# A nanobody against Dvul_2085, one side chain at a time

Our starting design is a 126-residue nanobody, and the prediction cannot settle on how it sits on its target, the putative regulatory protein Dvul_2085 from Nitratidesulfovibrio vulgaris. Every structure and outcome I describe is computed, with nothing measured at the bench.

The target: MTMQGNKLVNLGFGNFVVASRVVSIVDPDSSPMRRLREDARDQGRLIDVTQGRKTRSIIITDSNHVILSAIQTETMGQRFTQEDED

The starting nanobody: EVQLVESGGGLVQPGGSLRLSCAASGFTFLLRPMYWVRQAPGKGLEWVATITAIGGNTYYVDSVKGRFTISRDNAKKSLYLQMNSLRAEDTAVYYCARVVHFFSNGRPSLDFIDYRGQGTLVTVSS

Predicted starting complex, target first:
Amino acid sequence: MTMQGNKLVNLGFGNFVVASRVVSIVDPDSSPMRRLREDARDQGRLIDVTQGRKTRSIIITDSNHVILSAIQTETMGQRFTQEDED
Amino acid sequence: EVQLVESGGGLVQPGGSLRLSCAASGFTFLLRPMYWVRQAPGKGLEWVATITAIGGNTYYVDSVKGRFTISRDNAKKSLYLQMNSLRAEDTAVYYCARVVHFFSNGRPSLDFIDYRGQGTLVTVSS
């Protein structure tokens, strides 16, 4: 058993990711991300859950999938560290 | 603005230990995987260790495995490298680096580094 924790993190619009499968969450404008997004798209590993809204964060998983979300990285940080009190 | 400030380097004899620290600010530290990388005199940059964002998994270059331990304290926005059983070949400037990605079962690419600190010098000499 290699996974730590089973927490689901909301990515918006009814989409979730298992927190322990996430490698990195980055701002969309990070310089290295252009190549990573293009490679993922070309290889069928790009998952867009923005529902057409502006990409505000990019989630990279341990399976090398690249997930585009409309949720800002600061909000994602809060979701990974806090239990939902609302 | 992003800052990564390394400290803890120094002169140590072979077999000794040092603990390096890296203070991070200006970004959401817990969401980013981090590397330690090093550059020996006259050599290129070498990856040393990785710690993942969430979950705290760690990976090491073979030459330091069992001797070095990478760790992080997300509440303090700090990254650490405990270096034990130091050898002359560990002499280098050590850098804390923020990355966008790495492969979980292979060598990470230095091309994934999007910010690197100024470094701290570790000298291992008799």
């Amino acid at each position: 058993m290699t996974m730590q924790g089973n927490k689901l993190v909301n990515l918006g619009f009814g989409n979730f990711v298992v927190a322990s499968r996430v490698v990195s969450i980055v701002d969309p404008d990070s310089s290295p991300m252009r190549r990573l997004r293009e490679d993922a798209r070309d290889q069928g590993r790009l998952i867009d859950v923005t529902q057409g809204r502006k990409t505000r964060s990019i989630i990279i998983t341990d399976s090398n999938h690249v997930i585009l979300s409309a949720i800002q990285t600061e909000t994602m940080g809060q979701r990974f560290t806090q239990e939902d009190e609302d | 603005e992003v800052q990564l400030v390394e400290s803890g380097g120094g002169l140590v004899q072979p077999g000794g230990s040092l603990r390096l620290s890296c203070a991070a600010s200006g970004f959401t530290f817990l969401l980013r995987p981090m590397y330690w990388v090093r550059q020996a005199p006259g050599k290129g940059l070498e990856w040393v260790a990785t710690i993942t964002a969430i979950g705290g998994n760690t990976y090491y270059v073979d030459s330091v495995k069992g001797r070095f331990t990478i760790s992080r304290d997300n509440a303090k926005k700090s990254l650490y490298l405990q270096m034990n059983s130091l050898r002359a070949e560990d002499t280098a400037v050590y850098y804390c680096a923020r990355v966008v990605h790495f492969f979980s079962n292979g060598r990470p690419s230095l091309d994934f580094i999007d910010y690197r600190g100024q470094g701290t010098l570790v000298t291992v000499s008799s």

Residues are numbered sequentially along each chain, without an antibody numbering scheme. Each variant is compared with its parent, the best design so far.

## The CDR1 loop

We begin with P33V in the binder's CDR1, and it ranks higher. With Pro33 there is no reliable pose; now there is one, with Val33 resting against Val23 on a target strand. Valine offers a branched hydrophobic surface and restores the backbone NH that proline lacks, so either packing or loop shape could be responsible. This variant becomes the parent.

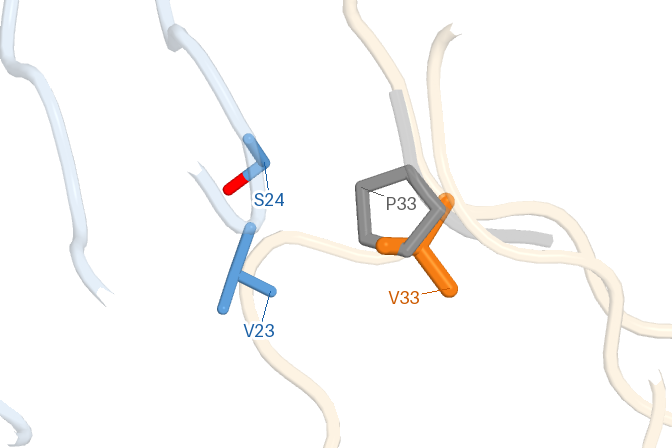
P33V beside target Val23 and Ser24, with the old side chain in gray, the new one in orange and target residues in blue. Throughout, dashed lines are the polar contacts of just the one model drawn; the discussion ignores those that don't recur across predictions.

## Along CDR3

Next comes V100W, which ranks far lower. The binder's Val100 makes a backbone hydrogen bond to target Ser24 and nestles among target Val26, Pro32 and Leu36, between strand and helix. With tryptophan the placement becomes uncertain, perhaps because the indole is too large for that space.

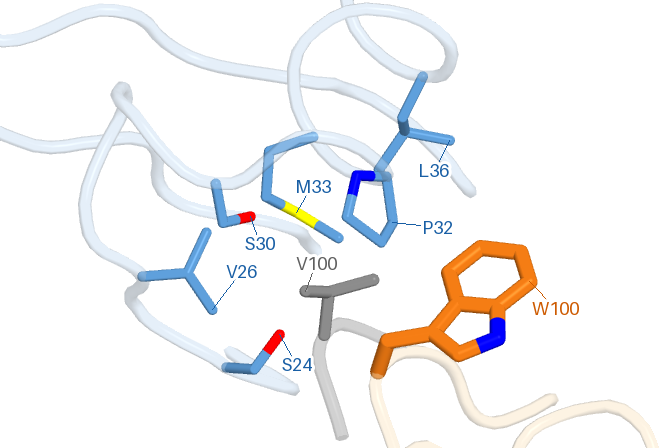
V100W with target Ser24, Val26, Pro32 and Leu36.

One residue along, H101P has a strongly negative predicted effect. His101 lies against target Val23 and Ile60 and hydrogen-bonds to target Asn64, whereas the proline variant finds no dependable pose. Proline has no polar side-chain group and constrains the backbone, and either could matter.

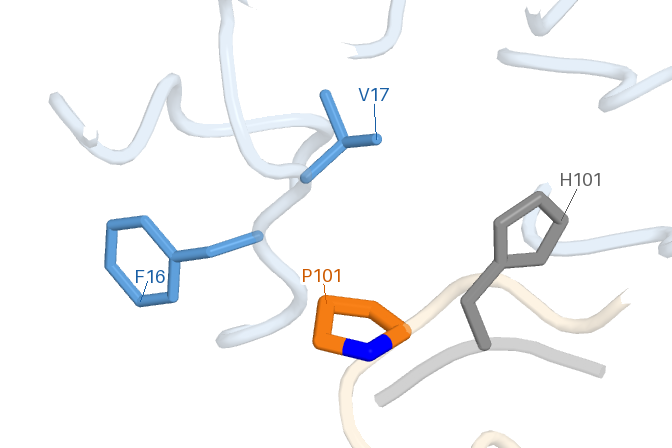
H101P near target Phe16 and Val17, with the old binder laid onto the new pose.

What about V100D? It ranks far below the parent. Valine's contacts with target Val26, Pro32 and Leu36 give way to an unresolved pose. A carboxylate is costly to remove from water, and these nonpolar neighbours probably offer nothing in return.

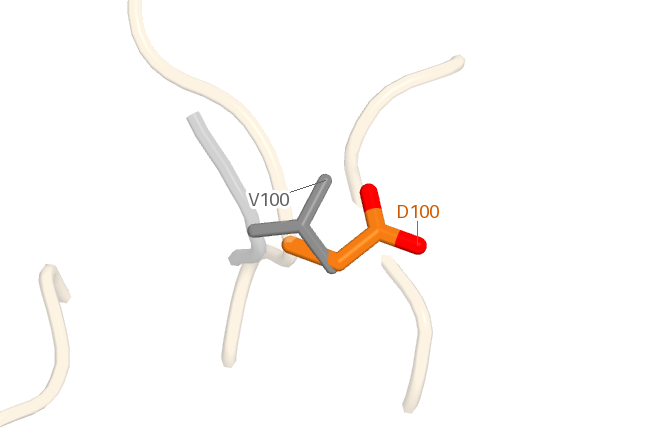
V100D, with the old binder laid onto the new pose and no target residue close enough to draw.

Farther along CDR3, F112L ranks lower. Both side chains touch target Leu36, but the loop's other contacts shift: binder Phe102 replaces His101 against target Val23, and binder Phe103 leaves target Asn64. My inference is that the larger aromatic ring helps hold CDR3 in position, and Phe112 stays.

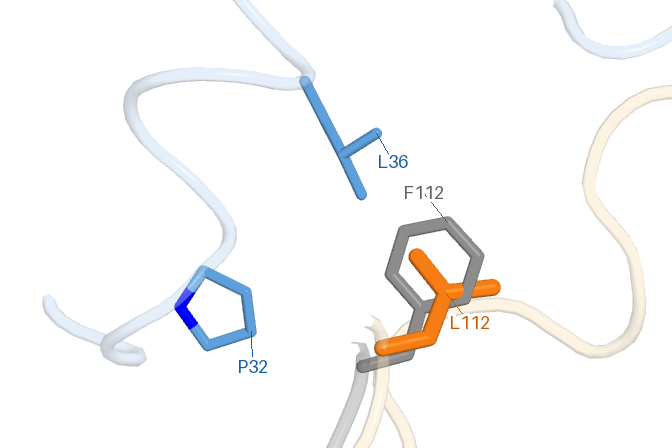
F112L beside target Pro32 and Leu36.

## CDR1 and the target's helices

Back in CDR1, the predicted effect of L31Q is large and negative. Leu31 forms a backbone-to-backbone hydrogen bond with target Ile25, while packing among target Ile25, Thr73, Met76, Gly77 and Phe80. With glutamine, no convincing pose emerges. Glutamine could make the same backbone bond, so the likely trouble is a polar amide in a mostly hydrophobic site.

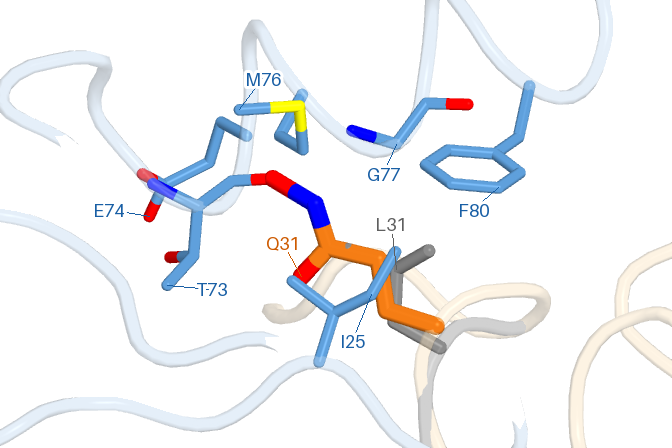
L31Q among target Ile25, Thr73, Met76, Gly77 and Phe80.

## The middle of CDR3, and CDR2

Now take R107V in CDR3: this variant ranks higher. Neither arginine nor valine makes a lasting contact with the target, so the contacts do not explain the result. We carry it forward alongside P33V.

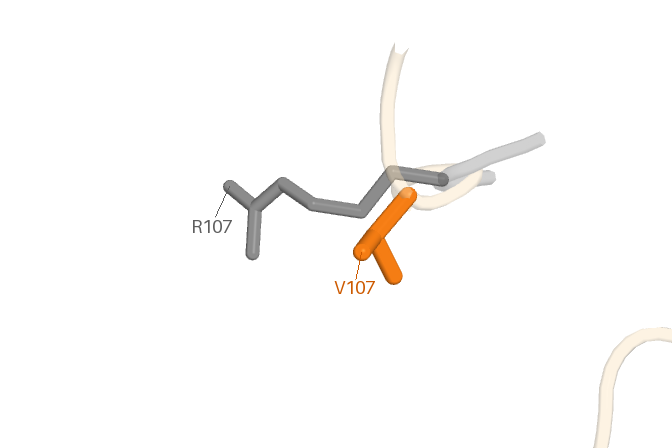
R107V, with no target residue near enough to be shown.

In CDR2, G55Q has a strongly positive predicted effect. Gly55 has no persistent partner, but Gln55 reaches target Ser20, a small polar residue that plausibly suits it. Elsewhere, binder Leu30 gains contact with target Phe80 while binder His101 loses target Leu36, so some benefit may come from the whole nanobody settling differently. G55Q joins the parent.

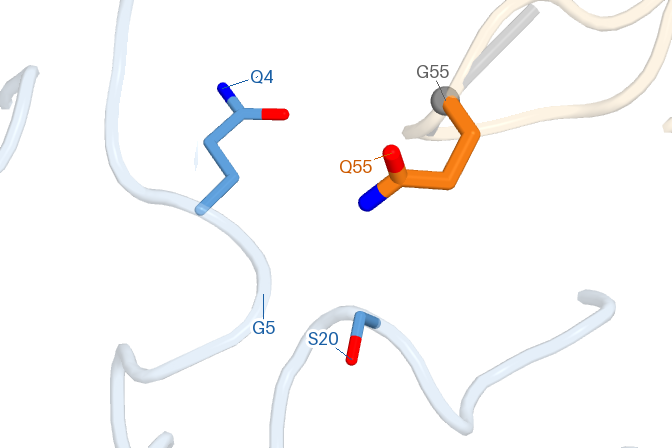
G55Q with target Gln4, Gly5 and Ser20.

## Around the target's strand

On this updated parent we revisit V100W, and it ranks far lower. This time there is a pose to inspect. Trp100 keeps target Pro32 and Leu36 and adds Met33, but loses valine's contact with Val26 and its bond to Ser24.

Binder Leu31, Thr52 and Ala53 gain contacts along the target strand, yet binder Leu30 leaves target Gly77 and Phe80, and binder Val33 leaves target Val23. The bulky ring seems to shift the interface at a cost the new contacts do not repay.

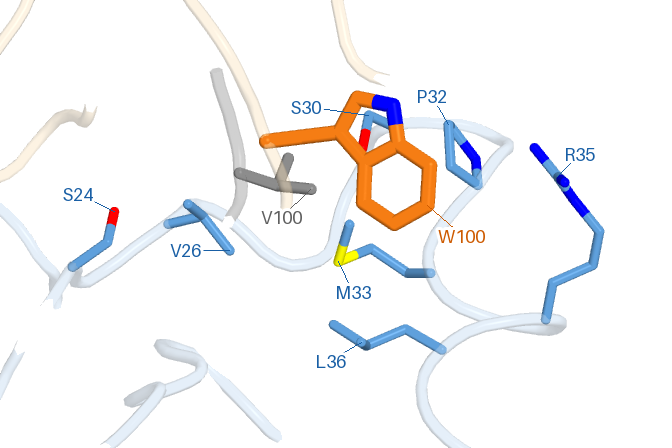
V100W with target Ser24, Val26, Pro32, Met33 and Leu36.

With L31R in CDR1, the variant again ranks far below its parent. Leucine's fit between target Ile25 and the helix carrying Met76 and Phe80 gives way to an uncertain placement. Together with the glutamine result, this suggests that the site disfavors polar side chains, charged or neutral.

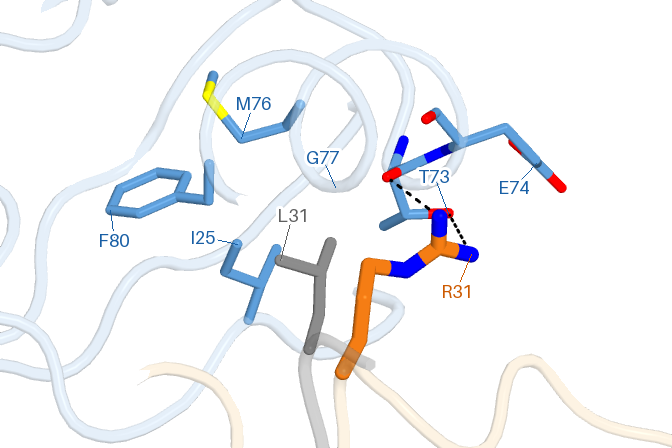
L31R among target Ile25, Thr73, Met76, Gly77 and Phe80.

For V33Q, the predicted effect is sharply negative. Val33 leans on target Val23, while the glutamine variant cannot be placed with confidence. Glutamine also has a backbone NH, so simply removing proline appears insufficient; valine's compact, nonpolar shape probably matters.

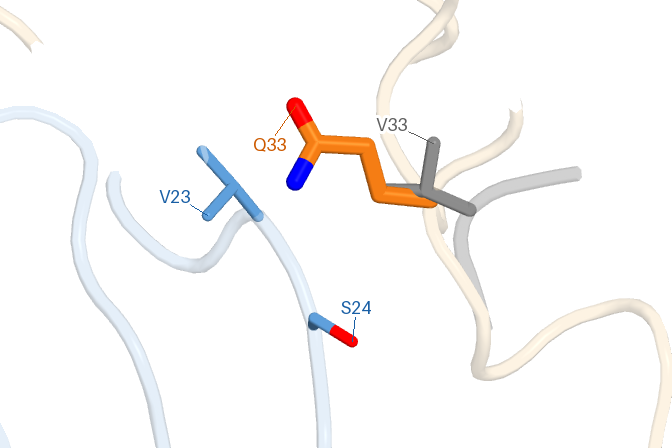
V33Q beside target Val23 and Ser24.

Returning to H101P on the current parent, we find it ranks much lower. Pro101 retains target Val23 and Ile60 and adds Ser24, but histidine's hydrogen bond to target Asn64 disappears. Binder Leu31 and Gln55 gain hydrogen bonds, and binder Phe102 meets target Leu36. Meanwhile, binder Leu30 loses target Gly77 and Phe80, and binder Val33 loses target Val23. Histidine may help align the nanobody so that CDR1 can pack.

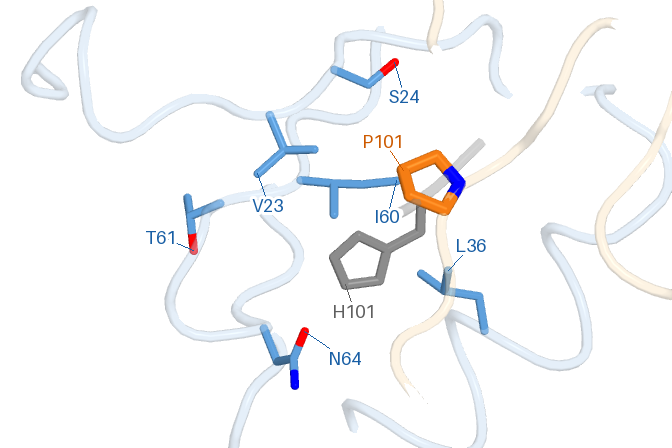
H101P with target Val23, Ser24, Ile60 and Asn64.

The CDR1 mutation R32H has a large negative predicted effect. Arg32 lies against target Val26, whereas histidine only grazes target Ile25 and Val26. Binder His101 picks up target Leu36, but those same Leu30 and Val33 contacts vanish. Arginine's long, flexible chain probably supplies reach that the shorter ring lacks.

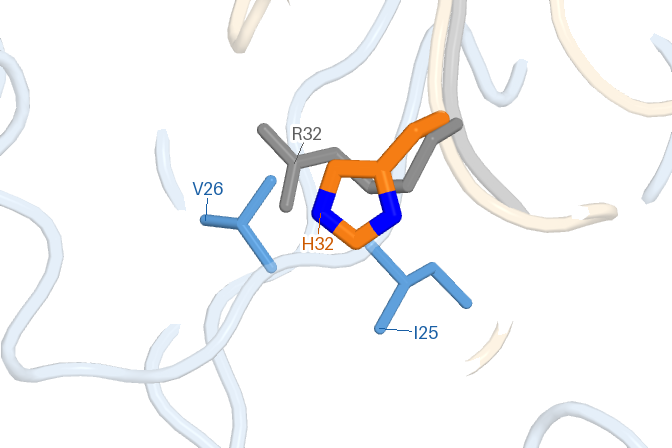
R32H beside target Ile25 and Val26.

Then there is V100T in CDR3, which ranks far lower. Threonine keeps the backbone bond to target Ser24 and the contact with Pro32, but trades Val26 and Leu36 for Met33. Binder Ala53 and Gln55 gain hydrogen bonds, and His101 reaches target Leu36; however, binder Leu30 comes off the target helix and Gln55 stops packing against target Ser20. Threonine is nearly valine's shape, with a hydroxyl replacing a methyl, so even modest polarity seems unwelcome here.

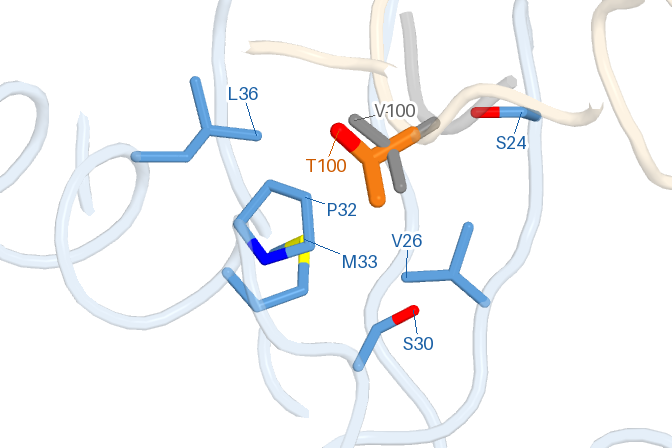
V100T with target Ser24, Val26, Pro32, Met33 and Leu36.

## The whole interface

The best design combines P33V, G55Q and R107V. It ranks far higher than the start, and its interface is predicted with moderate confidence.

Its sequence: EVQLVESGGGLVQPGGSLRLSCAASGFTFLLRVMYWVRQAPGKGLEWVATITAIQGNTYYVDSVKGRFTISRDNAKKSLYLQMNSLRAEDTAVYYCARVVHFFSNGVPSLDFIDYRGQGTLVTVSS

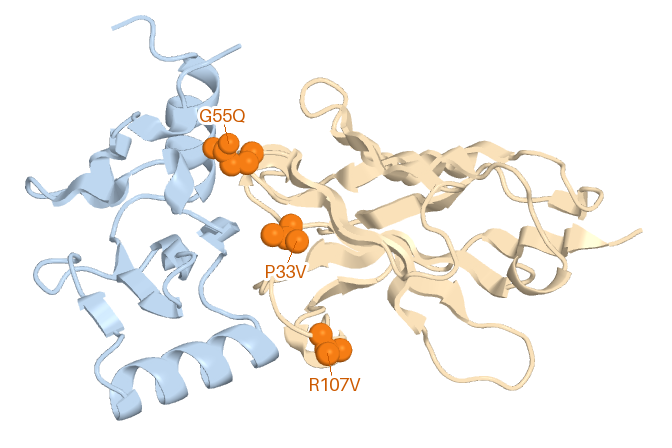
The final complex, with the target in pale blue, the binder in pale orange and side chains that differ from the start as orange spheres.

So what does this target want? The predictions favor backbone hydrogen bonds at its Ser24 and Ile25, surrounded by closely fitted hydrophobic packing. In CDR1, that means nonpolar Leu30 and Leu31 against the helix bearing target Phe80, a long Arg32 reaching target Val26, and a compact Val33 on target Val23. In CDR2, Ile54 also meets target Phe80, and Gln55 extends to target Ser20.

In CDR3, they favor a small, nonpolar Val100, a His101 that both packs and hydrogen-bonds, and an aromatic Phe112 on target Leu36. Binder Phe103 and Asp114 add contacts that no mutation tests, and Val107 is preferred without a steady contact.

What the predictions disfavor is polarity at binder positions 31, 33 and 100, bulk at 100, proline at 33 or 101, and the smaller replacements tried at 32 and 112. Be wary, too, of new hydrogen bonds that come at the expense of CDR1 packing: here, every such trade ranks far lower.